A tyrosine, offering both a flat ring and a hydroxyl, stands out on a strand of this target, a HIT family protein from Bacillaceae. Around it lie loops and a helix with a mix of greasy and charged side chains. The binder is a nanobody.

Target sequence: METCIFCEIIHKKAEAYIIYENELVCCFLDKFPINKGHVLVVPKKHYQEFSEVDGKSLNEVILISQKVAISLENLLNTDGITIMQENGIFKDVEHYHMHIIPRFKGDGFSW

Starting nanobody: EVQLVESGGGLVQAGGSLRLSCVASGIDIKNDILAWYRQPPGNERDWVATIMGDLPSYADSVKGRFTVSRDNAKNTLYLQMNSLEPEDTATYYCWDLTHDIWGQGTLVTVSS

Predicted structure:
């Protein structure tokens, strides 16, 4: 069985800068951030697609994403926050995750 | 210069308590996301606790025994460690997410 890097992080087999963890989700800094403070909010159970995520895990991902976004806005004095997820062939990791990306004027990021 | 300096570590017998301090200088930690990590001998750093705003979170292994808090007037993050076990032996580090700064660590040794 191929090993999922996010599962390895969740089970403490790979290094990550974990900023928050509870029974359902693990939040850690993106290793290759778009901007300073780029956080990933990841359900601990391995789901590949958004449509597969059970309701409890999905609700927790959304609620924690909100808390992380608010905290980053206040702490980093952001101009905005981009909250996004990708599915299908556009994911770079086959483990469902939400991106919380601090945004600043002139940062060069666009859809 | 921006620094985080941990203190309060030492040798303690199992069942005992210690309070770790992490004093920040050169920055104001008032609204920062702050965390404690620990590195047991011969192992990698493990997450212990985070305080995000005023919301604490704990690793399962320390829940109910450890309490993270901050005193903004003293620019200091604390970790109160109760009911210590030999498995808590580690070098403890504080981390400031907002400024991405680590302290140098304080050693905690719990003897049986």
């Amino acid at each position: 069985m191929e090993t999922c890097i996010f599962c390895e992080i969740i089970h403490k087999k790979a290094e990550a800068y974990i900023i928050y963890e509870n029974e359902l989700v693990c939040c850690f800094l993106d290793k290759f951030p778009i901007n300073k403070g780029h956080v990933l909010v990841v359900p601990k159970k391995h789901y590949q697609e958004f449509s597969e995520v059970d309701g409890k895990s999905l609700n927790e991902v959304i609620l924690i994403s909100q808390k992380v976004a608010i905290s980053l806005e206040n702490l980093l004095n952001t101009d905005g926050i981009t909250i996004m997820q990708e599915n299908g062939i556009f994911k770079d990791v086959e483990h469902y995750h939400m991106h919380i990306i601090p945004r600043f004027k002139g940062d060069g990021f666009s859809w | 210069e921006v620094q985080l300096v941990e203190s309060g570590g030492g040798l303690v017998q199992a069942g005992g308590s210690l309070r770790l301090s992490c004093v920040a200088s050169g920055i104001d930690i008032k609204n920062d996301i702050l965390a404690w990590y620990r590195q047991p001998p011969g192992n990698e750093r493990d997450w212990v606790a985070t305080i995000m705003g005023d919301l604490p979170s704990y690793a399962d292994s320390v829940k109910g025994r450890f309490t993270v808090s901050r005193d903004n007037a003293k620019n200091t993050l604390y970790l109160q460690m109760n009911s210590l076990e030999p498995e808590d032996t580690a070098t403890y580090y504080c981390w400031d997410l907002t400024h991405d700064i680590w302290g140098q660590g304080t050693l905690v040794t719990v003897s049986s």

Every structure and outcome here is a computed prediction, and none has been measured in the laboratory. Each step makes one or two swaps in the reference, the best binder so far. Residues are numbered sequentially along each chain, not by an antibody scheme.

## Step 1: N31L and M52D

With N31L in CDR1 and M52D in CDR2, affinity will probably decrease. One swap trades an amide for a hydrocarbon, the other a flexible nonpolar chain for a charge. Neither this variant nor the starting binder settles into a reliable pose, so contacts cannot explain the loss. Both swaps are dropped.

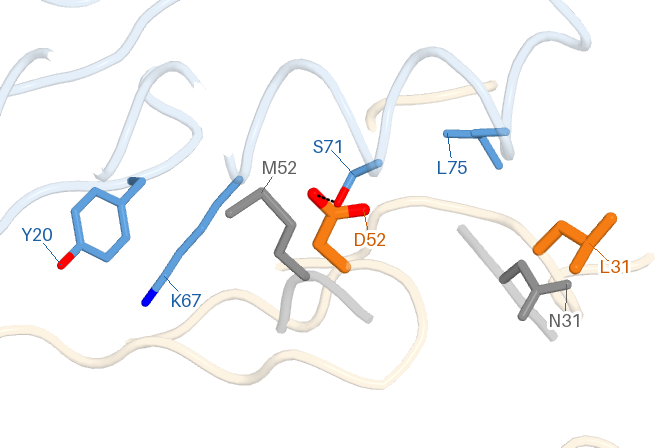
M52D and N31L with target Tyr20, Lys67, Ser71 and Leu75; in close-ups, old side chains are gray, new ones orange and target residues blue. Here and below, any dashes link polar atoms that lie close in one sampled model; the description keeps to bonds found in a majority of the models.

## Step 2: S57Q

Once S57Q is in CDR2, predicted affinity is lower. Glutamine is longer than serine and still polar, but the placement remains too uncertain to show why it does worse. Ser57 stays.

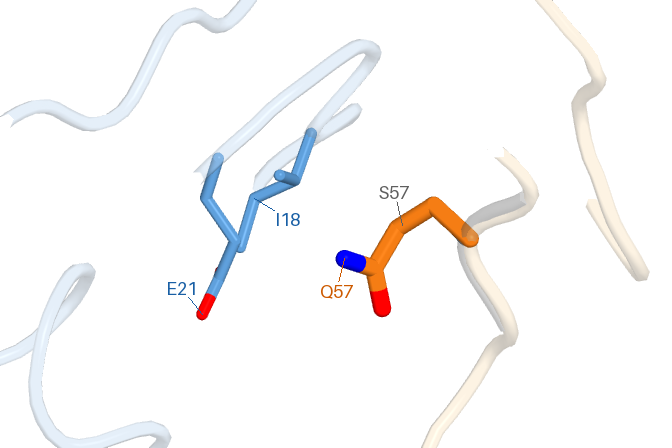
S57Q with target Ile18 and Glu21, the old binder laid onto the new pose.

## Step 3: G53E

If you make G53E in CDR2, predicted binding goes up sharply. A credible pose now emerges, with the binder's Glu53 brushing Ile70 and Ser71 on the target helix. Such light contact hardly explains so large a gain; replacing a flexible glycine may also steady the loop. This variant becomes the reference.

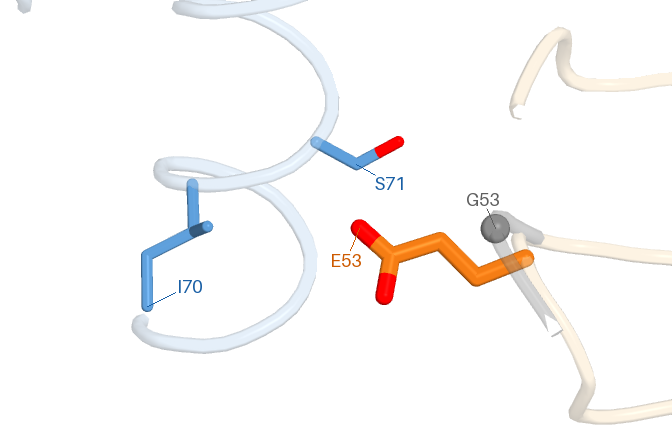
G53E with target Ile70 and Ser71.

## Step 4: I33L and T98N

Next come I33L in CDR1 and T98N in CDR3. Verdict: a large predicted loss. In the reference, the binder's Ile33 lies against target Ile19 and Leu75, while its Thr98 touches Leu75 and makes a backbone hydrogen bond to target Lys36. After the swaps, no dependable pose remains. Altered branching at 33 or added polarity at 98 could disturb this greasy patch, but the two cannot be separated. Neither is kept.

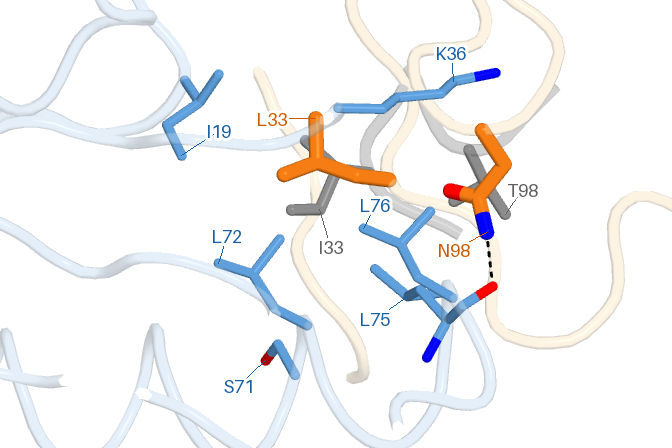
T98N and I33L with target Ile19, Lys36, Ser71, Leu72, Leu75 and Leu76.

## Step 5: D100E

With D100E in CDR3, affinity will probably increase a great deal. The binder's Asp100 only grazes target Lys36, whereas glutamate, one methylene longer, rests against it. The extra reach likely suits this long, positive side chain, although no salt bridge is seen. Binder Leu55 loses its contact with target Lys67, yet Glu100 carries forward.

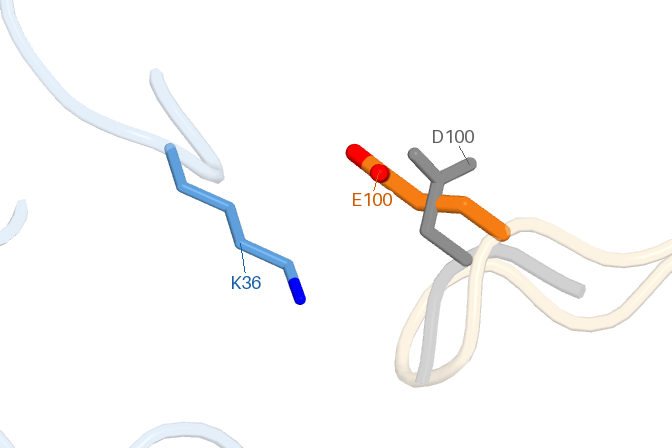
D100E with target Lys36.

## Step 6: K30S and T98R

Once K30S in CDR1 and T98R in CDR3 are in the sequence, predicted affinity is higher. Binder position 30 has no consistent target contact before or after. Arg98 keeps threonine's backbone bond to target Lys36 and its packing on Leu75, and adds a hydrogen bond to the Leu75 backbone. Binder Leu97 also shifts from target Leu29 to Leu75. The contacts point toward arginine, but neither swap is tested alone. Both join the reference.

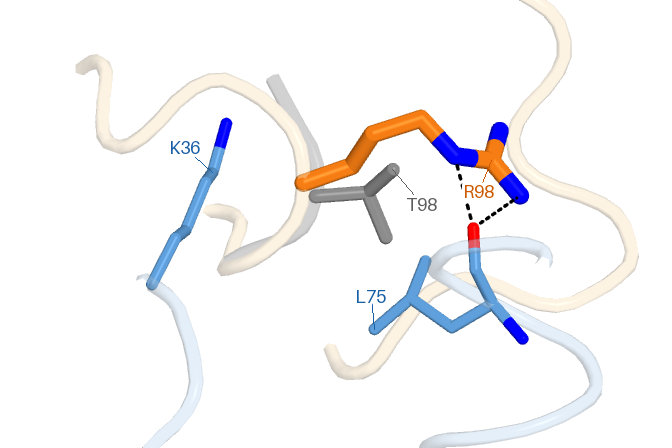
T98R with target Lys36 and Leu75.

## Step 7: D32L and T50W

If you make D32L in CDR1 and T50W in CDR2, predicted binding goes down steeply. Leucine touches target Leu75, as aspartate does. The binder's Thr50 packs against target Ile18 and Ile19 and hydrogen bonds to the Ile18 backbone; tryptophan gives up Ile18 and lies on Ile19 and Tyr20.

A few contacts form elsewhere, but binder Tyr37 loses its bond to the target's Ala16 backbone, Trp95 leaves target Tyr17, and Ile33 leaves target Ile19. The bulky ring may be prying this edge apart, though either swap could contribute. The reference stands.

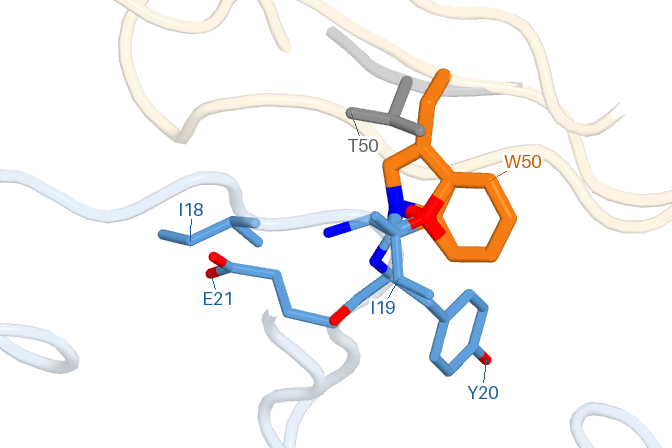
T50W with target Ile18, Ile19, Tyr20 and Glu21.

## Step 8: L97W

Now try L97W in CDR3. Verdict: a large predicted loss. Leucine touches only target Leu75, while tryptophan spreads across Ile19, Leu29, Gly37, Leu72, Leu75 and Leu76. Binder Glu53 even gains a hydrogen bond to target Ser71. However, binder Thr50 loses its packing on target Ile18, and Glu100 comes off target Lys36. The ring seems to win local contact at the expense of the wider fit, so Leu97 stays.

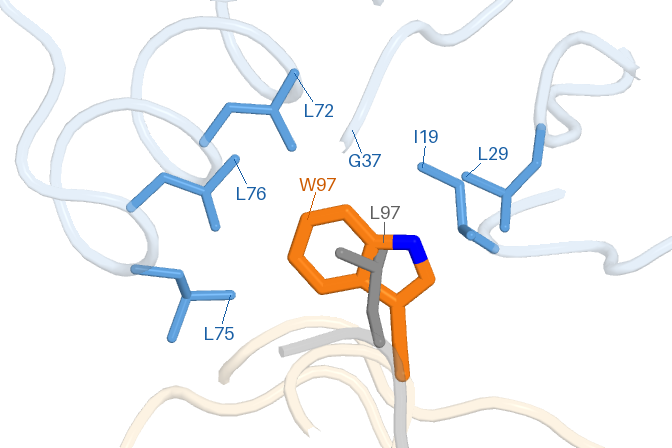
L97W with target Ile19, Leu29, Gly37, Leu72, Leu75 and Leu76.

## Step 9: T50N

With T50N in CDR2, affinity will probably decrease. Asparagine still touches target Ile19 and bonds to its backbone, but both the hydrogen bond and the packing with Ile18 are gone. Threonine likely fits better because it pairs a hydroxyl for the backbone with a methyl for the isoleucines. It is retained.

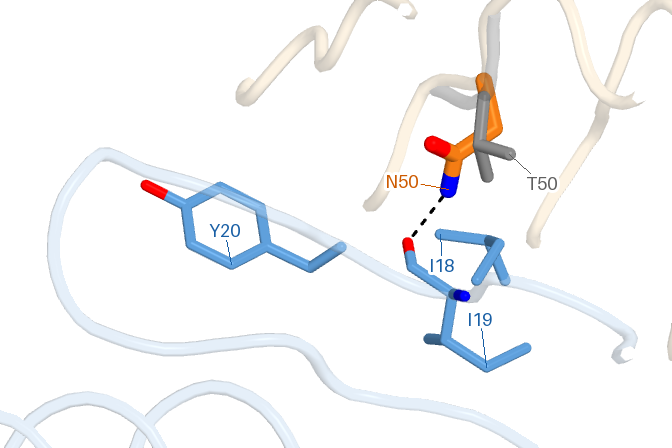
T50N with target Ile18, Ile19 and Tyr20.

## Step 10: I33Q and W95F

Once I33Q in CDR1 and W95F in CDR3 are in the sequence, predicted affinity is much lower. The binder's Ile33 bridges target Ile19 and Leu75, and its Trp95 covers target Tyr17 and Leu29. With a polar amide at one position and a smaller ring at the other, the pose becomes unreliable. Thinner hydrophobic contact is a plausible cause, with the share of each swap unknown. Both are discarded.

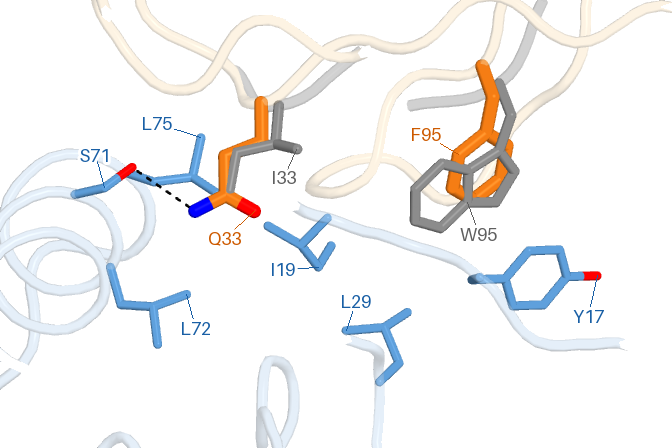
I33Q and W95F with target Tyr17, Ile19, Leu29, Ser71, Leu72 and Leu75.

## Step 11: D32T

If you make D32T in CDR1, predicted binding goes down sharply. Aspartate sits against target Leu75, which threonine scarcely reaches. Binder Asp60 also moves close to target Glu21, pairing like charges. Binder Glu53 gains a bond to target Ser71 and Leu97 a contact with target Ile19, but these apparently do not compensate. Asp32 stays.

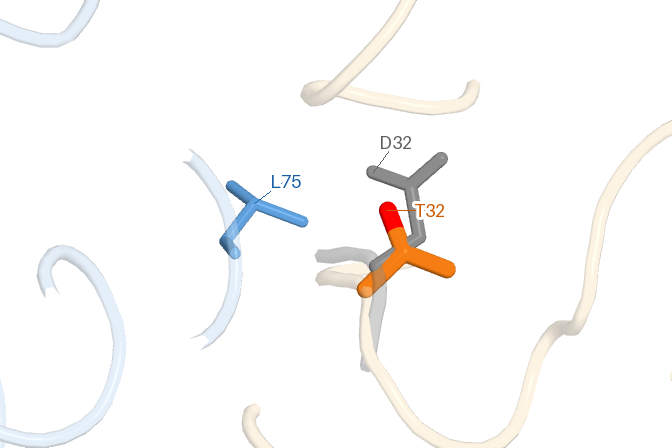
D32T with target Leu75.

## Step 12: R98K

Next is R98K in CDR3. Verdict: predicted to be about neutral. Lysine keeps the backbone bond to target Lys36 and the packing on Leu75, but lacks arginine's bond to the Leu75 backbone. Binder Lys63 gains a salt bridge with target Glu23, and Leu97 reaches target Ile19 and Leu29. Arginine's extra bond thus looks dispensable, or else is offset by these gains. The reference keeps Arg98.

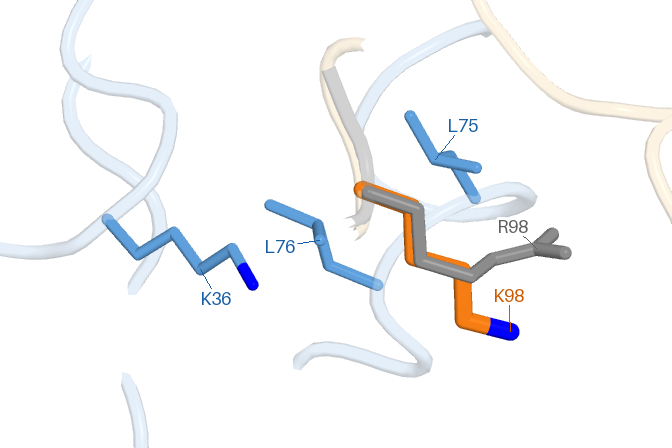
R98K with target Lys36, Leu75 and Leu76.

## Step 13: D32F

With D32F in CDR1, affinity will probably decrease substantially. Phenylalanine rests on target Leu75 as aspartate does, and binder Leu97 adds a contact with target Leu29, so contacts do not explain the loss. Since threonine also fares badly, aspartate may matter for its charge or for shaping the loop. It remains in place.

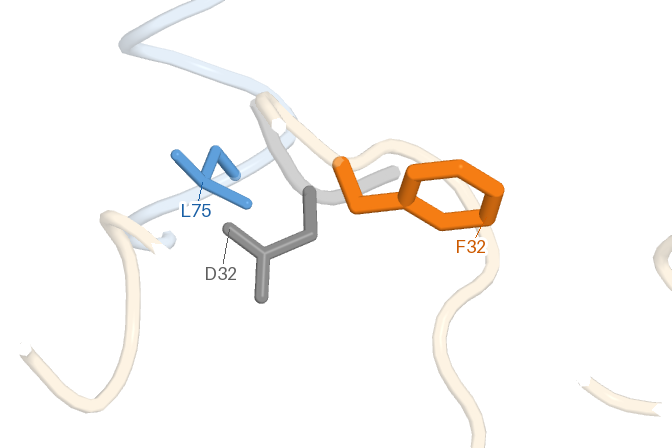
D32F with target Leu75.

## Step 14: T50F

Once T50F is in CDR2, predicted affinity is far lower. No trustworthy pose survives. Phenylalanine cannot make threonine's side-chain hydrogen bond to the target's Ile18 backbone, and its ring probably crowds Ile18 and Ile19. The swap is dropped.

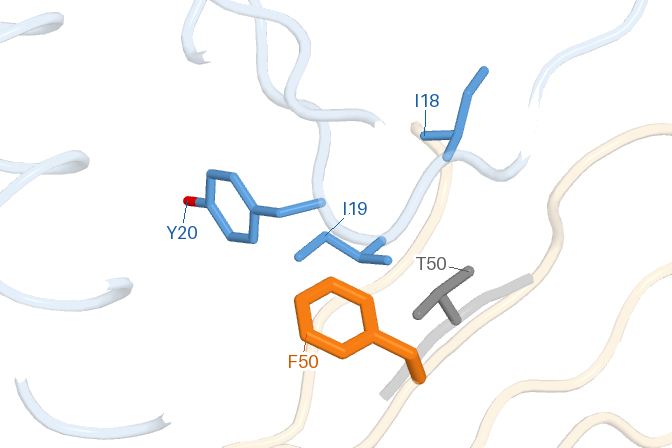
T50F with target Ile18, Ile19 and Tyr20.

## Step 15: T50L

If you make T50L in CDR2, predicted binding goes down a long way. Leucine might seem a natural partner for the target's Ile18 and Ile19, yet the pose is again uncertain. Every replacement tried here is larger than threonine and lacks its hydroxyl, so both size and hydrogen bonding may count. Thr50 stays.

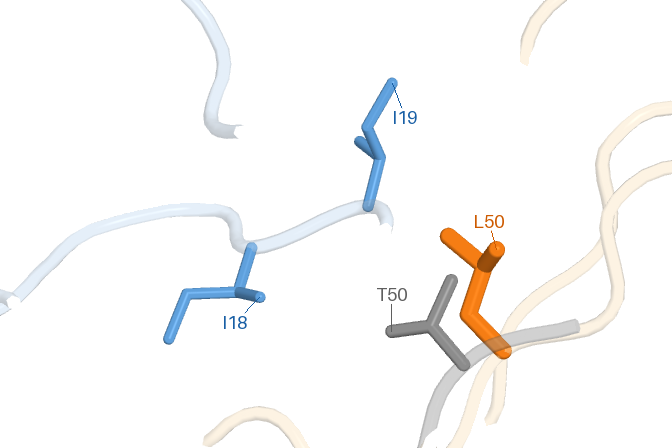
T50L with target Ile18 and Ile19.

## Step 16: I33V and R98Y

Now pair I33V in CDR1 with R98Y in CDR3. Verdict: little predicted change. The shorter valine holds target Ile19 but loses Leu75. Tyrosine keeps the backbone bond to target Lys36 and covers Leu75 and Leu76, without bonding to the Leu75 backbone. Binder Arg45 gains a salt bridge with target Glu15 and Leu97 touches target Leu29, while Glu100 leaves Lys36. Gains and losses may cancel, and the reference is unchanged.

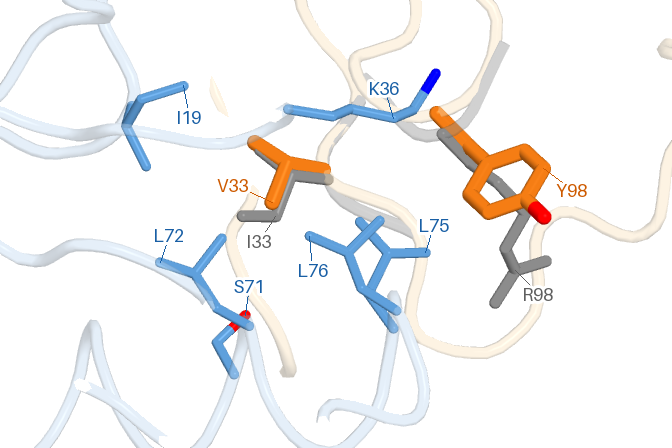
R98Y and I33V with target Ile19, Lys36, Ser71, Leu72, Leu75 and Leu76.

## Step 17: N31R and I33L

With N31R and I33L in CDR1, affinity will probably decrease markedly. The binder's Asn31 rests on target Asn74, whereas arginine merely skims Leu75. Leu33 keeps target Ile19 but loses Leu75. Binder Leu97 trades Leu75 for Leu29, Arg98 loses its bond to the Leu75 backbone, Thr50 loses packing on target Ile18, and Asp60 nears the like-charged target Glu21. The grip on the helix appears to loosen, though neither swap can be singled out. Both are dropped.

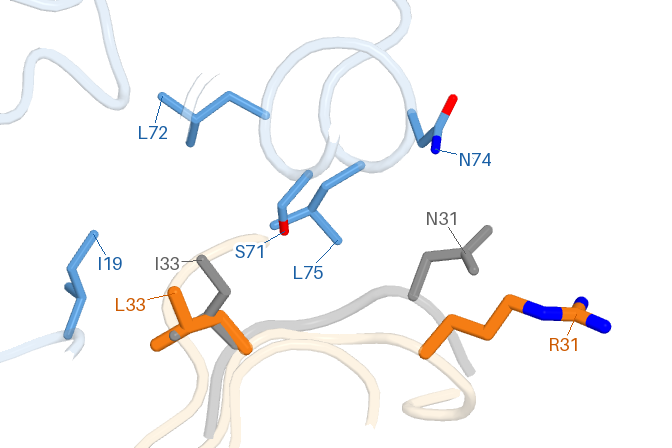
I33L and N31R with target Ile19, Ser71, Leu72, Asn74 and Leu75.

## Step 18: L97P

Once L97P is in CDR3, predicted affinity is much lower. Leucine lies against target Leu75, but with proline no clear pose is found. Proline restricts the backbone and removes an amide hydrogen, which may distort the loop beside binder Arg98. Leu97 is kept.

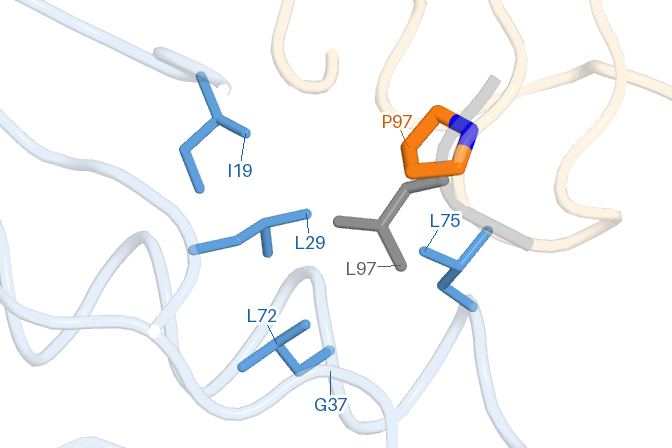
L97P with target Ile19, Leu29, Gly37, Leu72 and Leu75.

## What this target wants

The best design is the reference from step 6, carrying K30S, G53E, T98R and D100E. Its modelled interface is confident, and it is predicted to bind far better than the start.

Final nanobody: EVQLVESGGGLVQAGGSLRLSCVASGIDISNDILAWYRQPPGNERDWVATIMEDLPSYADSVKGRFTVSRDNAKNTLYLQMNSLEPEDTATYYCWDLRHEIWGQGTLVTVSS

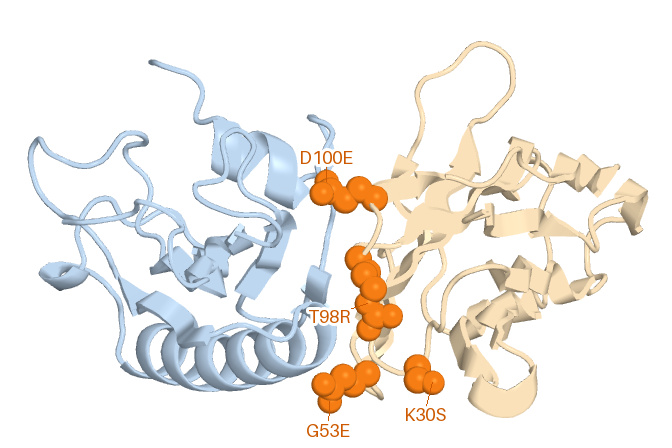
The whole final complex, with the target pale blue, the binder pale orange and side chains that differ from the start as orange spheres.

The predictions favor surrounding target Leu75 with binder Asp32, Ile33, Leu97 and Arg98. Position 33 suits a branched hydrophobe that also reaches target Ile19, and 97 a medium-sized aliphatic chain. Position 98 accepts arginine or lysine, and tyrosine alongside Val33, each keeping the backbone bond to target Lys36. Glutamate at 100 reaches that lysine better than aspartate.

Along the target's Ala16 to Glu21 stretch, they favor small, hydroxyl-bearing Thr50 against Ile18 and Ile19. Binder Tyr37 and Ser57 add bonds to the target backbone, Trp47 lies on Lys12, Ile18 and Glu21, and Trp95 and Trp102 cover Tyr17. Target Tyr20 meets binder Met52, Leu55 and Ser57. On the helix, binder Glu53 is favored over glycine, and in the final model it packs against target Ser71 and hydrogen bonds to Asn74.

The predictions argue against enlarging Thr50, replacing Asp32, or putting tryptophan or proline at 97. Leucine or glutamine at 33 and phenylalanine at 95 are suspect, though tried only in pairs. Above all, they favor side chains that preserve the fit of the whole interface over those that simply touch more of the target.